The site on this bacterial YdhR family protein posed a problem of mixed chemistry: prolines, alanines and isoleucines offered a nonpolar surface with few side chains able to form hydrogen bonds, while aspartate, glutamate and lysine placed charges alongside it. An 88-residue helical minibinder had to accommodate both. The effect of every edit was inferred from predicted structures, so the complexes and outcomes described here were computed, not measured.

Target sequence: MSAKILQINYKLNGPRVEYERENLRYAQPIADIPGLRWKVWIIKEAQSEAGGIYLFEVHATVKAFLDGPIIAEMKGDPTLSTKAFDVIAELTTITRGAV

Starting binder sequence: SKITQEEIEELKALAKDLLKKDPEAKKQYDKVEKYFKEFGGDSEAFRRSKAYYAAYLALRVIREHPEKVPPETKERLKYLIQKLLYSD

Folding the sequences together gives this model.
Amino acid sequence: MSAKILQINYKLNGPRVEYERENLRYAQPIADIPGLRWKVWIIKEAQSEAGGIYLFEVHATVKAFLDGPIIAEMKGDPTLSTKAFDVIAELTTITRGAV
Amino acid sequence: SKITQEEIEELKALAKDLLKKDPEAKKQYDKVEKYFKEFGGDSEAFRRSKAYYAAYLALRVIREHPEKVPPETKERLKYLIQKLLYSD
Repeated sequence: MSAKILQINYKLNGPRVEYERENLRYAQPIADIPGLRWKVWIIKEAQSEAGGIYLFEVHATVKAFLDGPIIAEMKGDPTLSTKAFDVIAELTTITRGAV
Repeated sequence: SKITQEEIEELKALAKDLLKKDPEAKKQYDKVEKYFKEFGGDSEAFRRSKAYYAAYLALRVIREHPEKVPPETKERLKYLIQKLLYSD
């Protein structure tokens, strides 16, 4: 059983404060997804880019999320980037990564 | 070989039966249904996503409460889950 990191990035169409306000409705539902350990919401305001770093327990829940309704709303967005990674457990533990 | 729609429905039915034996897993699956109702409606397009969540929770029941799982159910579920995860 190995944990997975999912990195999602996309361009913003509006200011940061509107992005944060709009996404409040997603935060708790995302927190409740089975198999999600945590999400860090990330933003690069100067480049109008936002996204998230997700730690999932297993590959199945990454697939479940990527095939789910939140990502489905974004599938027409050419700026959407999704990348899934294995966690390199030993190195991550040495550097005290939260896995 | 690719998992069929019939096999996806079988996987979900077997998983749901197993979740009935574990109130915590059932509660988590109820949150999955609420999530899809709020954001996904009743679209058939999300059947695979729901199947992945059901599979994850069923595997947890198998791991944490193996005494509650009939042996044939365990083997059939594992087969279907493998097809779901690793068949193109």

In the starting model, binder helix 2 lay against target Pro29, Ile33, Pro34, Pro69 and Ile70, and helix 3 ran across target Pro34, Thr61 and Ala64. Each step applied a set of edits to the best design so far, called the reference, and was compared with it.

Step 1 introduced Y53D and R63K, and the predicted verdict was a greatly impaired binder. No reliable complex emerged. Binder Tyr53, in helix 3, had rested on target Ile33, Pro34 and Ala64, whereas Arg63 had no consistent partner. Placing a carboxylate on that nonpolar patch was the likelier cause, although the edits were not separated. The starting design remained the reference.

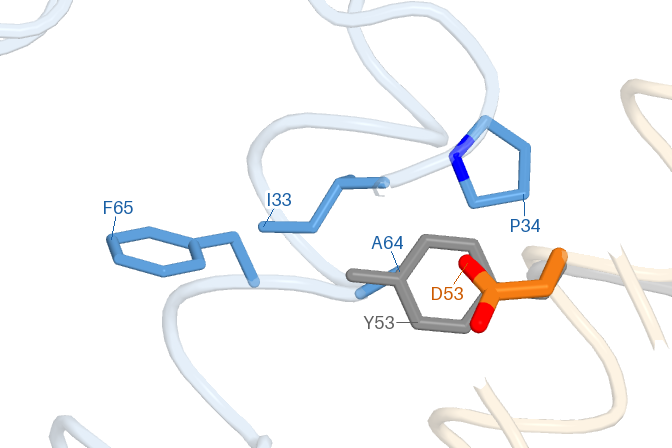
Y53D beside target Ile33, Pro34, Ala64 and Phe65, with the old side chain gray, the new one orange and target residues blue. Dashes in these pictures mark polar contacts in a single prediction; the text goes by what most predictions agree on, which may be fewer bonds.

With E38M and R63E in place in step 2, predicted binding rose. In binder helix 2, Glu38 had only grazed target Pro29; methionine lay against both Pro29 and Tyr26, plausibly because a flexible, nonpolar chain suited those rings better than an acid. Binder position 63 stayed out of contact, and Phe39 exchanged target Pro29 for Glu73. Both edits entered the reference, their separate contributions unknown.

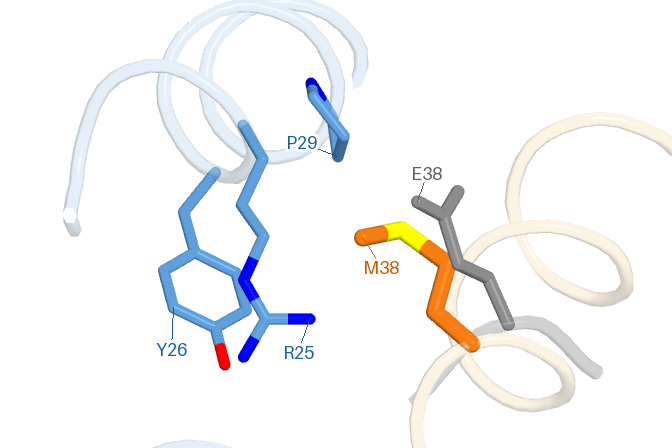
E38M beside target Arg25, Tyr26 and Pro29.

In step 3, given F39G and T73V, modelled binding dropped. Binder Phe39, in helix 2, had spanned target Tyr26, Pro69, Ile70 and Glu73, but glycine scarcely reached Pro69. Binder Arg48 also lost its salt bridge to target Asp67, while position 73 in helix 4 remained outside the interface. Lost ring packing and glycine's poor helix propensity offered a reasonable explanation. Neither edit was kept.

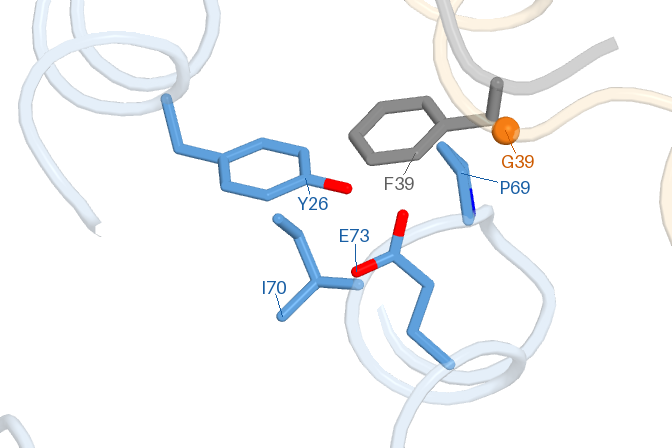
F39G beside target Tyr26, Pro69, Ile70 and Glu73.

Following F46L, R48E, S49L and Y53E in step 4, predicted binding was sharply reduced, and the binder could not be placed with confidence. Its loop residue Phe46 had covered target Gly68, Pro69 and Ala72, and Ser49 in helix 3 had hydrogen-bonded to the backbone of target Ala64. The edits removed that ring and hydroxyl, turned the partner of target Asp67 into a like charge, and again put an acid at binder position 53. Any could have contributed, and all were discarded.

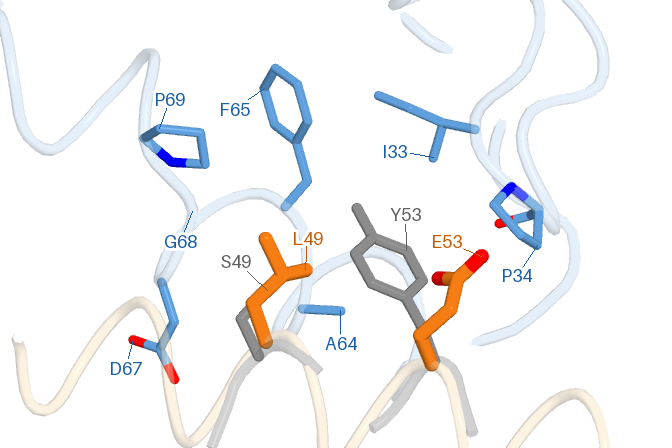
S49L and Y53E, laid onto the earlier design's pose, beside target Ile33, Pro34, Ala64 and Asp67.

The V32I and R48P variant of step 5 was computed to be a much poorer binder. Isoleucine preserved the contact of binder position 32 with target Pro34. Proline abolished the salt bridge to target Asp67 and, lacking an amide hydrogen, may have distorted binder helix 3. Nearby contacts made by binder Phe36, Phe39 and Ala45 also lapsed. The reference was unchanged.

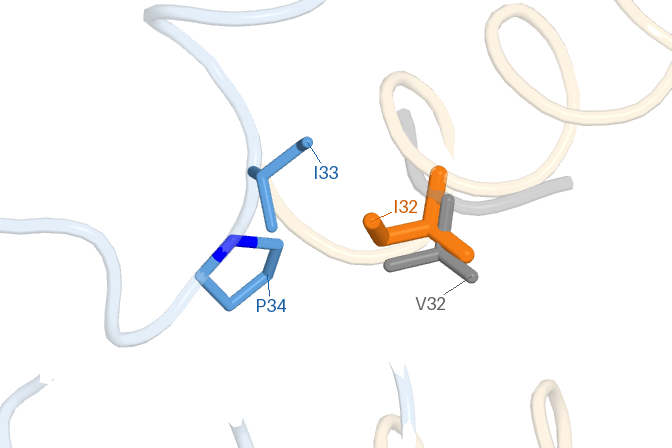
V32I beside target Ile33 and Pro34.

With Q28K, K31A, Y53R and L85R in step 6, expected binding fell steeply, leaving no dependable pose. Binder Gln28 had been marginal, but Lys31 had lain against target Asp32, and Leu85 in helix 4 against Ala60. Arginine thus replaced two binder residues that faced nonpolar surface. Position 53 appeared to accept positive charge no better than negative, though the accompanying edits clouded that inference. The set was rejected.

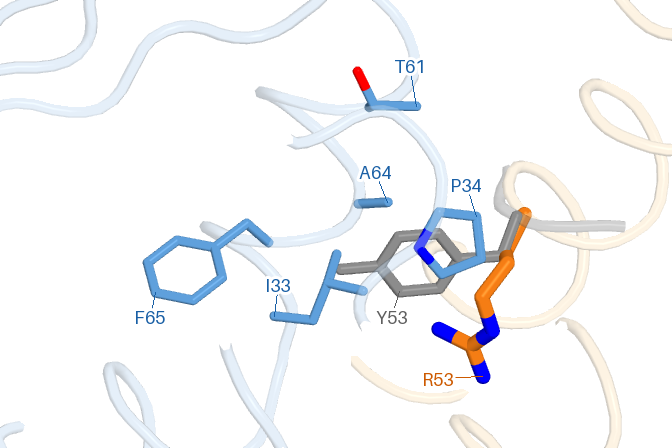
Y53R, laid onto the earlier design's pose, beside target Ile33, Pro34, Thr61 and Ala64.

Given F36E, F39L, R48E and R60L in step 7, predicted binding dropped heavily, and the pose was again unresolved. Binder Phe36 and Phe39 had both pressed on target Pro69, a favorable pairing of aromatic and proline rings. Their loss, together with probable repulsion between binder Glu48 and target Asp67, could have accounted for the result; binder Arg60 had made no persistent contact. None was retained.

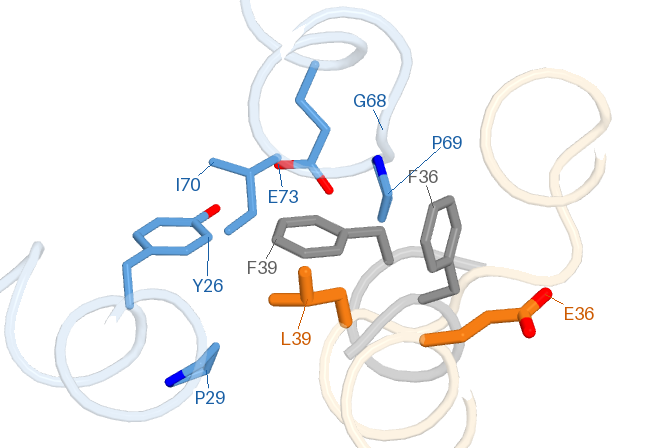
F39L and F36E beside target Tyr26, Gly68, Pro69 and Ile70.

Following K31R and S49D in step 8, modelled binding was strongly reduced, with no credible complex. Arginine conserved the binder's charge next to target Asp32. Aspartate, however, could not ordinarily donate a hydrogen bond as binder Ser49 could, and it brought a negative charge toward target Asp67. This made S49D the more plausible cause, without excluding K31R. Both were set aside.

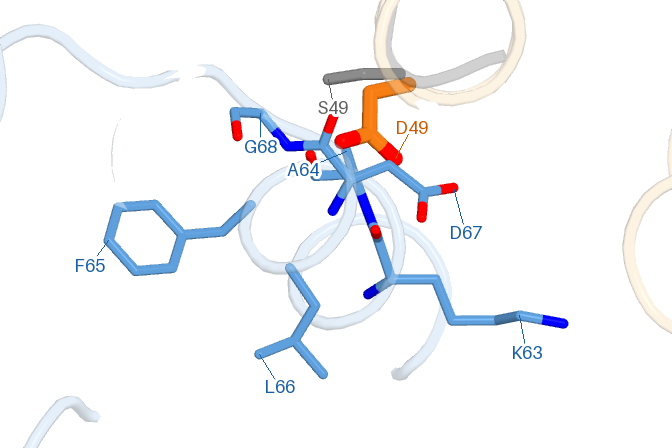
S49D, laid onto the earlier design's pose, beside target Ala64, Asp67 and Gly68.

Step 9 combined Q28L and Y86E, and the predicted verdict was an improved binder. Leu28 in binder helix 2 only brushed target Pro34, as glutamine had, and position 86 in helix 4 stayed clear of the target. Binder Tyr52 and Tyr56 gave up hydrogen bonds to target Lys63 and Glu57 while gaining packing against Ala60 and Glu57, respectively. These shifts did not clearly explain the gain. The variant became the reference.

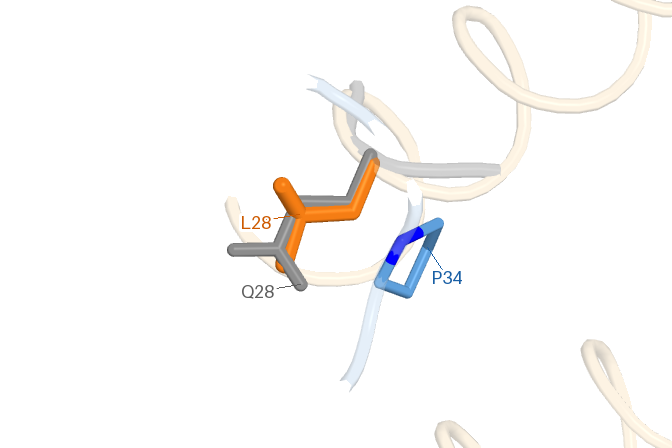
Q28L beside target Pro34.

With K2P and K12I in step 10, computed binding fell markedly. Neither binder position, one in the N-terminal loop and one in helix 1, had a lasting target contact before or after. Binder Phe36, Met38 and Phe39 nevertheless lost contacts, although Phe39 regained target Pro29. An indirect effect on the binder's fold was possible, but the cause remained unclear. The edits were dropped.

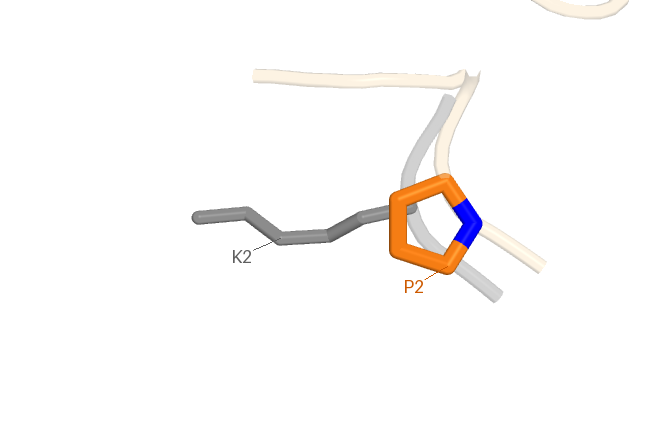
K2P, with no target residue close enough to be drawn.

In step 11, given Y35I, R48Y, Y52F and Y56Q, predicted binding dropped substantially. Isoleucine at binder position 35 kept target Pro29 and Ile70 but lost Ile33 and Pro69. Gln56 left the surface that the binder's tyrosine had covered, from target Pro34 and Gly35 to Thr61, and the salt bridge to Asp67 disappeared. Binder Phe52 still lay on target Ala60 and Ala64, suggesting that the damage arose mainly from the other edits. The reference stood.

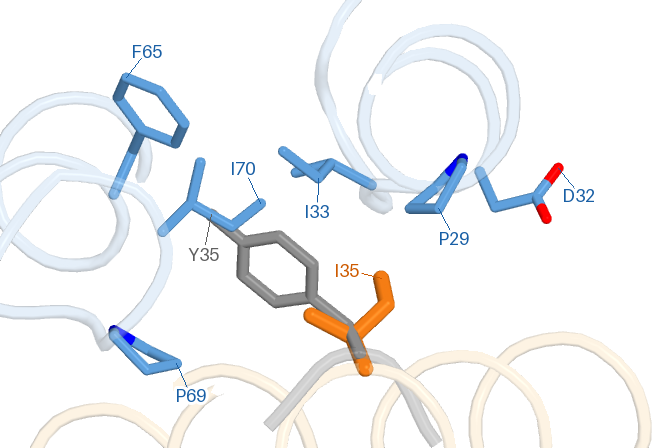
Y35I beside target Pro29, Ile33, Pro69 and Ile70.

Following K31R, F39W, Y52L and Y56N in step 12, expected binding was severely reduced, and no trustworthy pose was obtained. Binder Lys31 had been salt-bridged to target Asp32. Tryptophan may have crowded the space beside target Pro69, while leucine and asparagine removed the binder helix 3 rings that had covered target Ala64 and Thr61. The effects could not be disentangled, and no edit was carried forward.

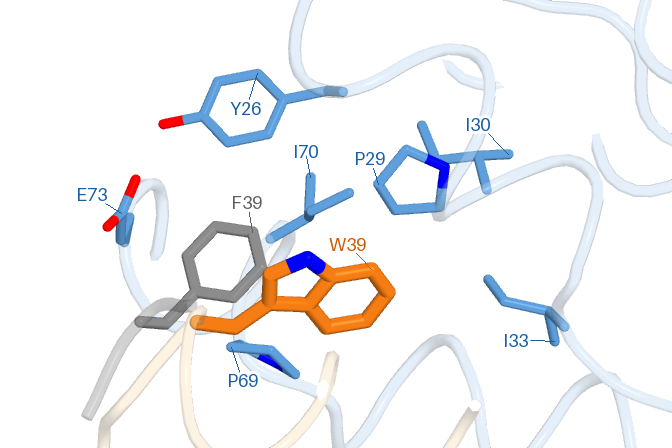
F39W, laid onto the earlier design's pose, beside target Tyr26, Pro69, Ile70 and Glu73.

The step 13 variant, F39Y, F46I, R48K and L85I, was predicted to be a far weaker binder. Each edit was chemically conservative, yet each gave something up: binder Tyr39 lost target Glu73, Ile46 lost Ala72, Lys48 hardly reached Asp67, and Ile85 left Ala60 while keeping a backbone hydrogen bond to Lys63. Accumulated small losses suggested that shape and reach mattered as well as chemical class. The set was not adopted.

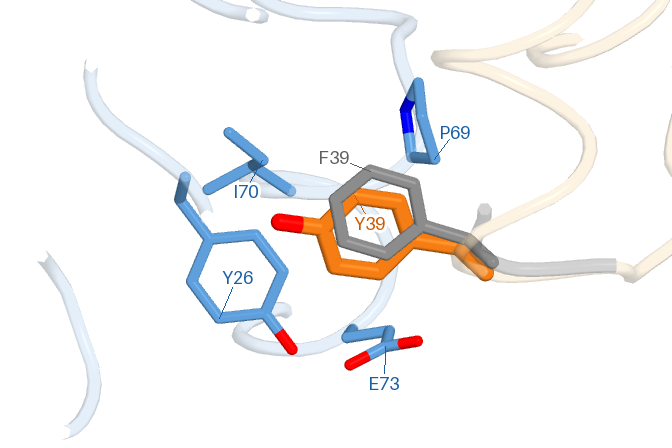
F39Y beside target Tyr26, Pro69, Ile70 and Glu73.

With F39S, F46R, R48N and Y52T in step 14, modelled binding fell. Binder Ser39 lost target Tyr26 and Ile70 but hydrogen-bonded to Glu73 and the Pro69 backbone. Binder Arg46 retained only target Pro69, Asn48 had no partner, and Thr52 lost target Lys63. The new hydrogen bonds may have offset part of the lost packing, since the decline was milder than in step 13. The reference was kept.

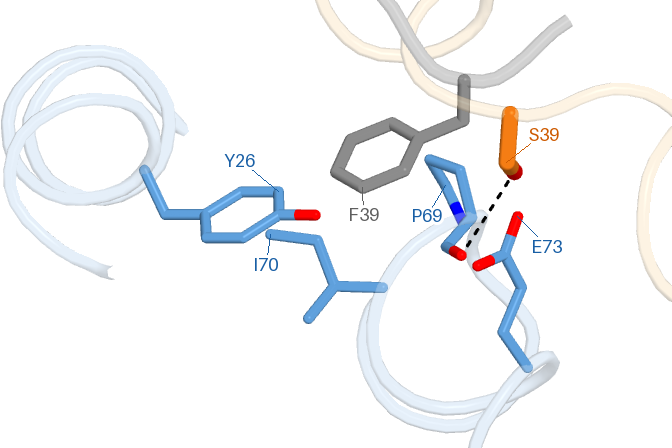
F39S beside target Tyr26, Pro69, Ile70 and Glu73.

Given Y35R and F39M in step 15, computed binding dropped sharply. Binder Arg35 formed a salt bridge with target Asp32 but abandoned Ile33, Pro69 and Ile70. Met39 preserved most of the phenylalanine's contacts, whereas neighboring binder Met38 disengaged from target Tyr26 and Pro29. An exposed ion pair apparently did not repay the lost nonpolar packing. Both edits were rejected.

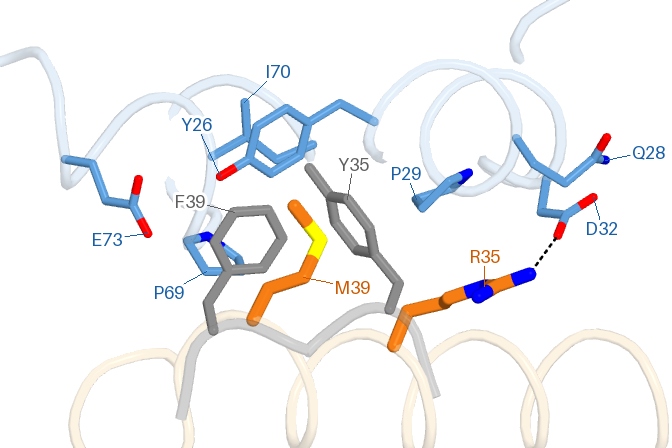
F39M and Y35R beside target Tyr26, Pro29, Asp32, Pro69 and Ile70.

Following A45I, L57I, L59Q and E63L in step 16, predicted binding was enhanced. Binder Leu63 in helix 3 gained a nonpolar contact with target Met1, and Gln59 lightly approached Met1, Val58 and Ala60. Binder positions 45 and 57 withdrew from target Asp67 and Pro34, respectively, but Lys31 and Tyr35 now met Pro34, and Tyr53 hydrogen-bonded to its backbone. This rearrangement may have outweighed losses that included the salt bridge to target Asp32. All four edits joined the reference, with none individually credited.

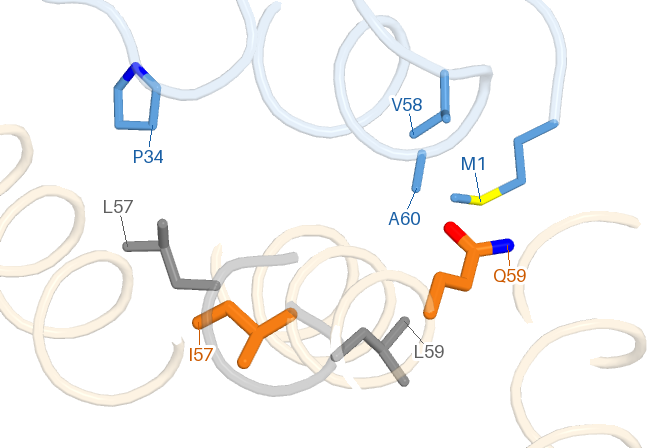
L59Q and L57I beside target Met1, Pro34, Val58 and Ala60.

Step 17 introduced Y35Q and Y53S, and the predicted verdict was an impaired binder. Binder Gln35 hydrogen-bonded to the backbone of target Pro29 but lost Pro69 and Ile70. Binder Ser53 surrendered both packing and hydrogen bonding at target Pro34 and only skimmed Ala64. The smaller polar side chains probably covered too little surface, although the complex persisted, as it had not in variants with a charge at position 53. Both tyrosines were retained.

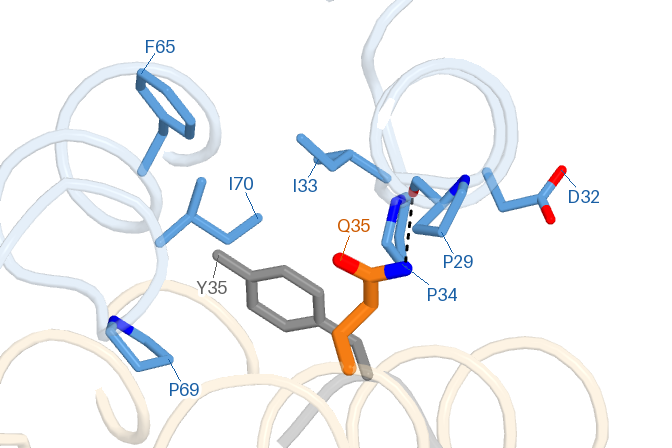
Y35Q beside target Pro29, Ile33, Pro34, Pro69 and Ile70.

With V32A, F46I, I57L and K74A in step 18, expected binding fell greatly. Binder Ala32 still touched target Pro34, Leu57 regained it, and position 74 remained uninvolved. Binder Ile46, however, left target Gly68, Pro69 and Ala72 entirely, and Ser49 lost its packing on Ala64 and Asp67. As in step 13, a branched chain seemed a poor substitute for the loop's flat ring. The edits were discarded.

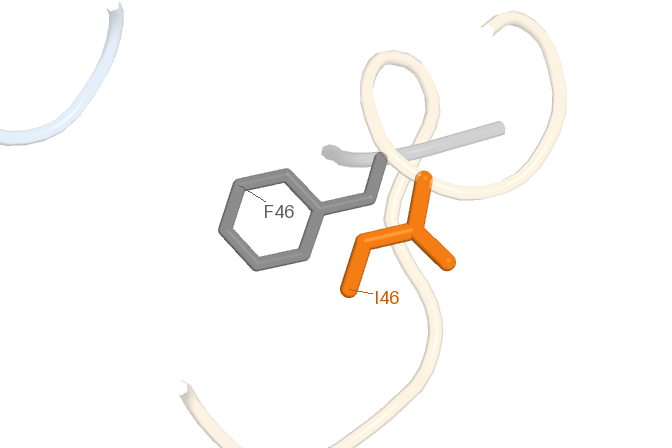
F46I, with the old binder laid onto the new pose and no target residue close enough to be drawn.

In step 19, given S49Y, Y52Q, L63F and L85T, predicted binding dropped steeply, and no convincing pose remained. Tyrosine was probably too bulky where binder Ser49 had sat against the target backbone. The other edits altered the binder residues that had met target Lys63 and Ala64, Met1, and His59 and Ala60, so the cause was not isolated. The reference was unchanged.

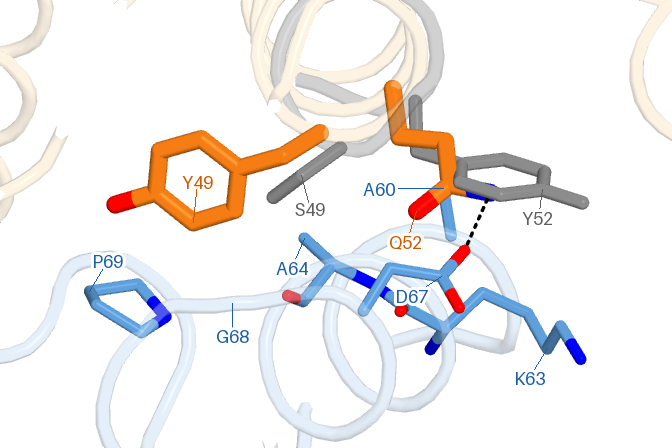
S49Y and Y52Q beside target Ala60, Lys63, Ala64 and Asp67.

The best design overall was that of step 16, with a confidently modelled interface and much better predicted binding than the start. It carried Q28L, E38M, A45I, L57I, L59Q, R63L and Y86E.

Final binder sequence: SKITQEEIEELKALAKDLLKKDPEAKKLYDKVEKYFKMFGGDSEIFRRSKAYYAAYIAQRVILEHPEKVPPETKERLKYLIQKLLESD

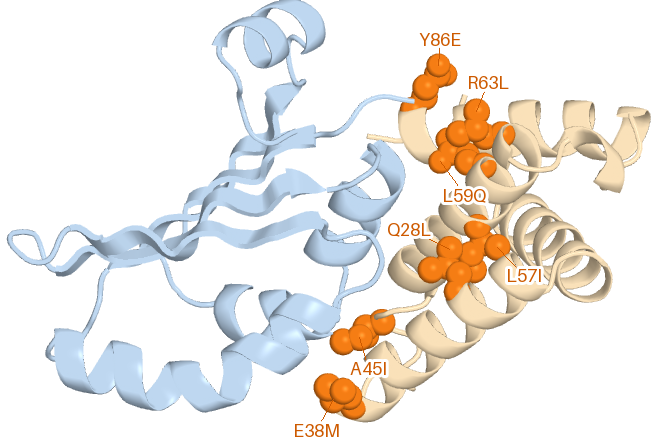
The final complex, with the target pale blue, the binder pale orange and side chains that differ from the start as orange spheres.

The predictions favored aromatic coverage of the target's nonpolar surface, with the caveat that every edit was tested in combination. Binder Tyr35, Phe36, Phe39 and Phe46 surrounded target Pro69; Tyr35 and Tyr53, assisted by Val32, covered Pro34; and Tyr52 and Tyr56 covered Ala64 and Thr61. Binder position 49 appeared to need a small hydrogen-bonding side chain, since every replacement of serine accompanied loss of the pose. At the margins, the best design placed nonpolar Met38, Leu63 and Leu85 against target Pro29, Met1 and Ala60, respectively.

Charge was accommodated at the rim, where binder Arg60 and Asp88 finally paired with target Glu57 and Lys63, and every variant lacking binder Arg48, earlier the partner of target Asp67, fared worse. The predictions disfavored charge at binder positions 35, 36 and 53, bulk or an acid at 49, proline at 48, and exchanging the interface rings for smaller side chains, even when a new polar contact resulted.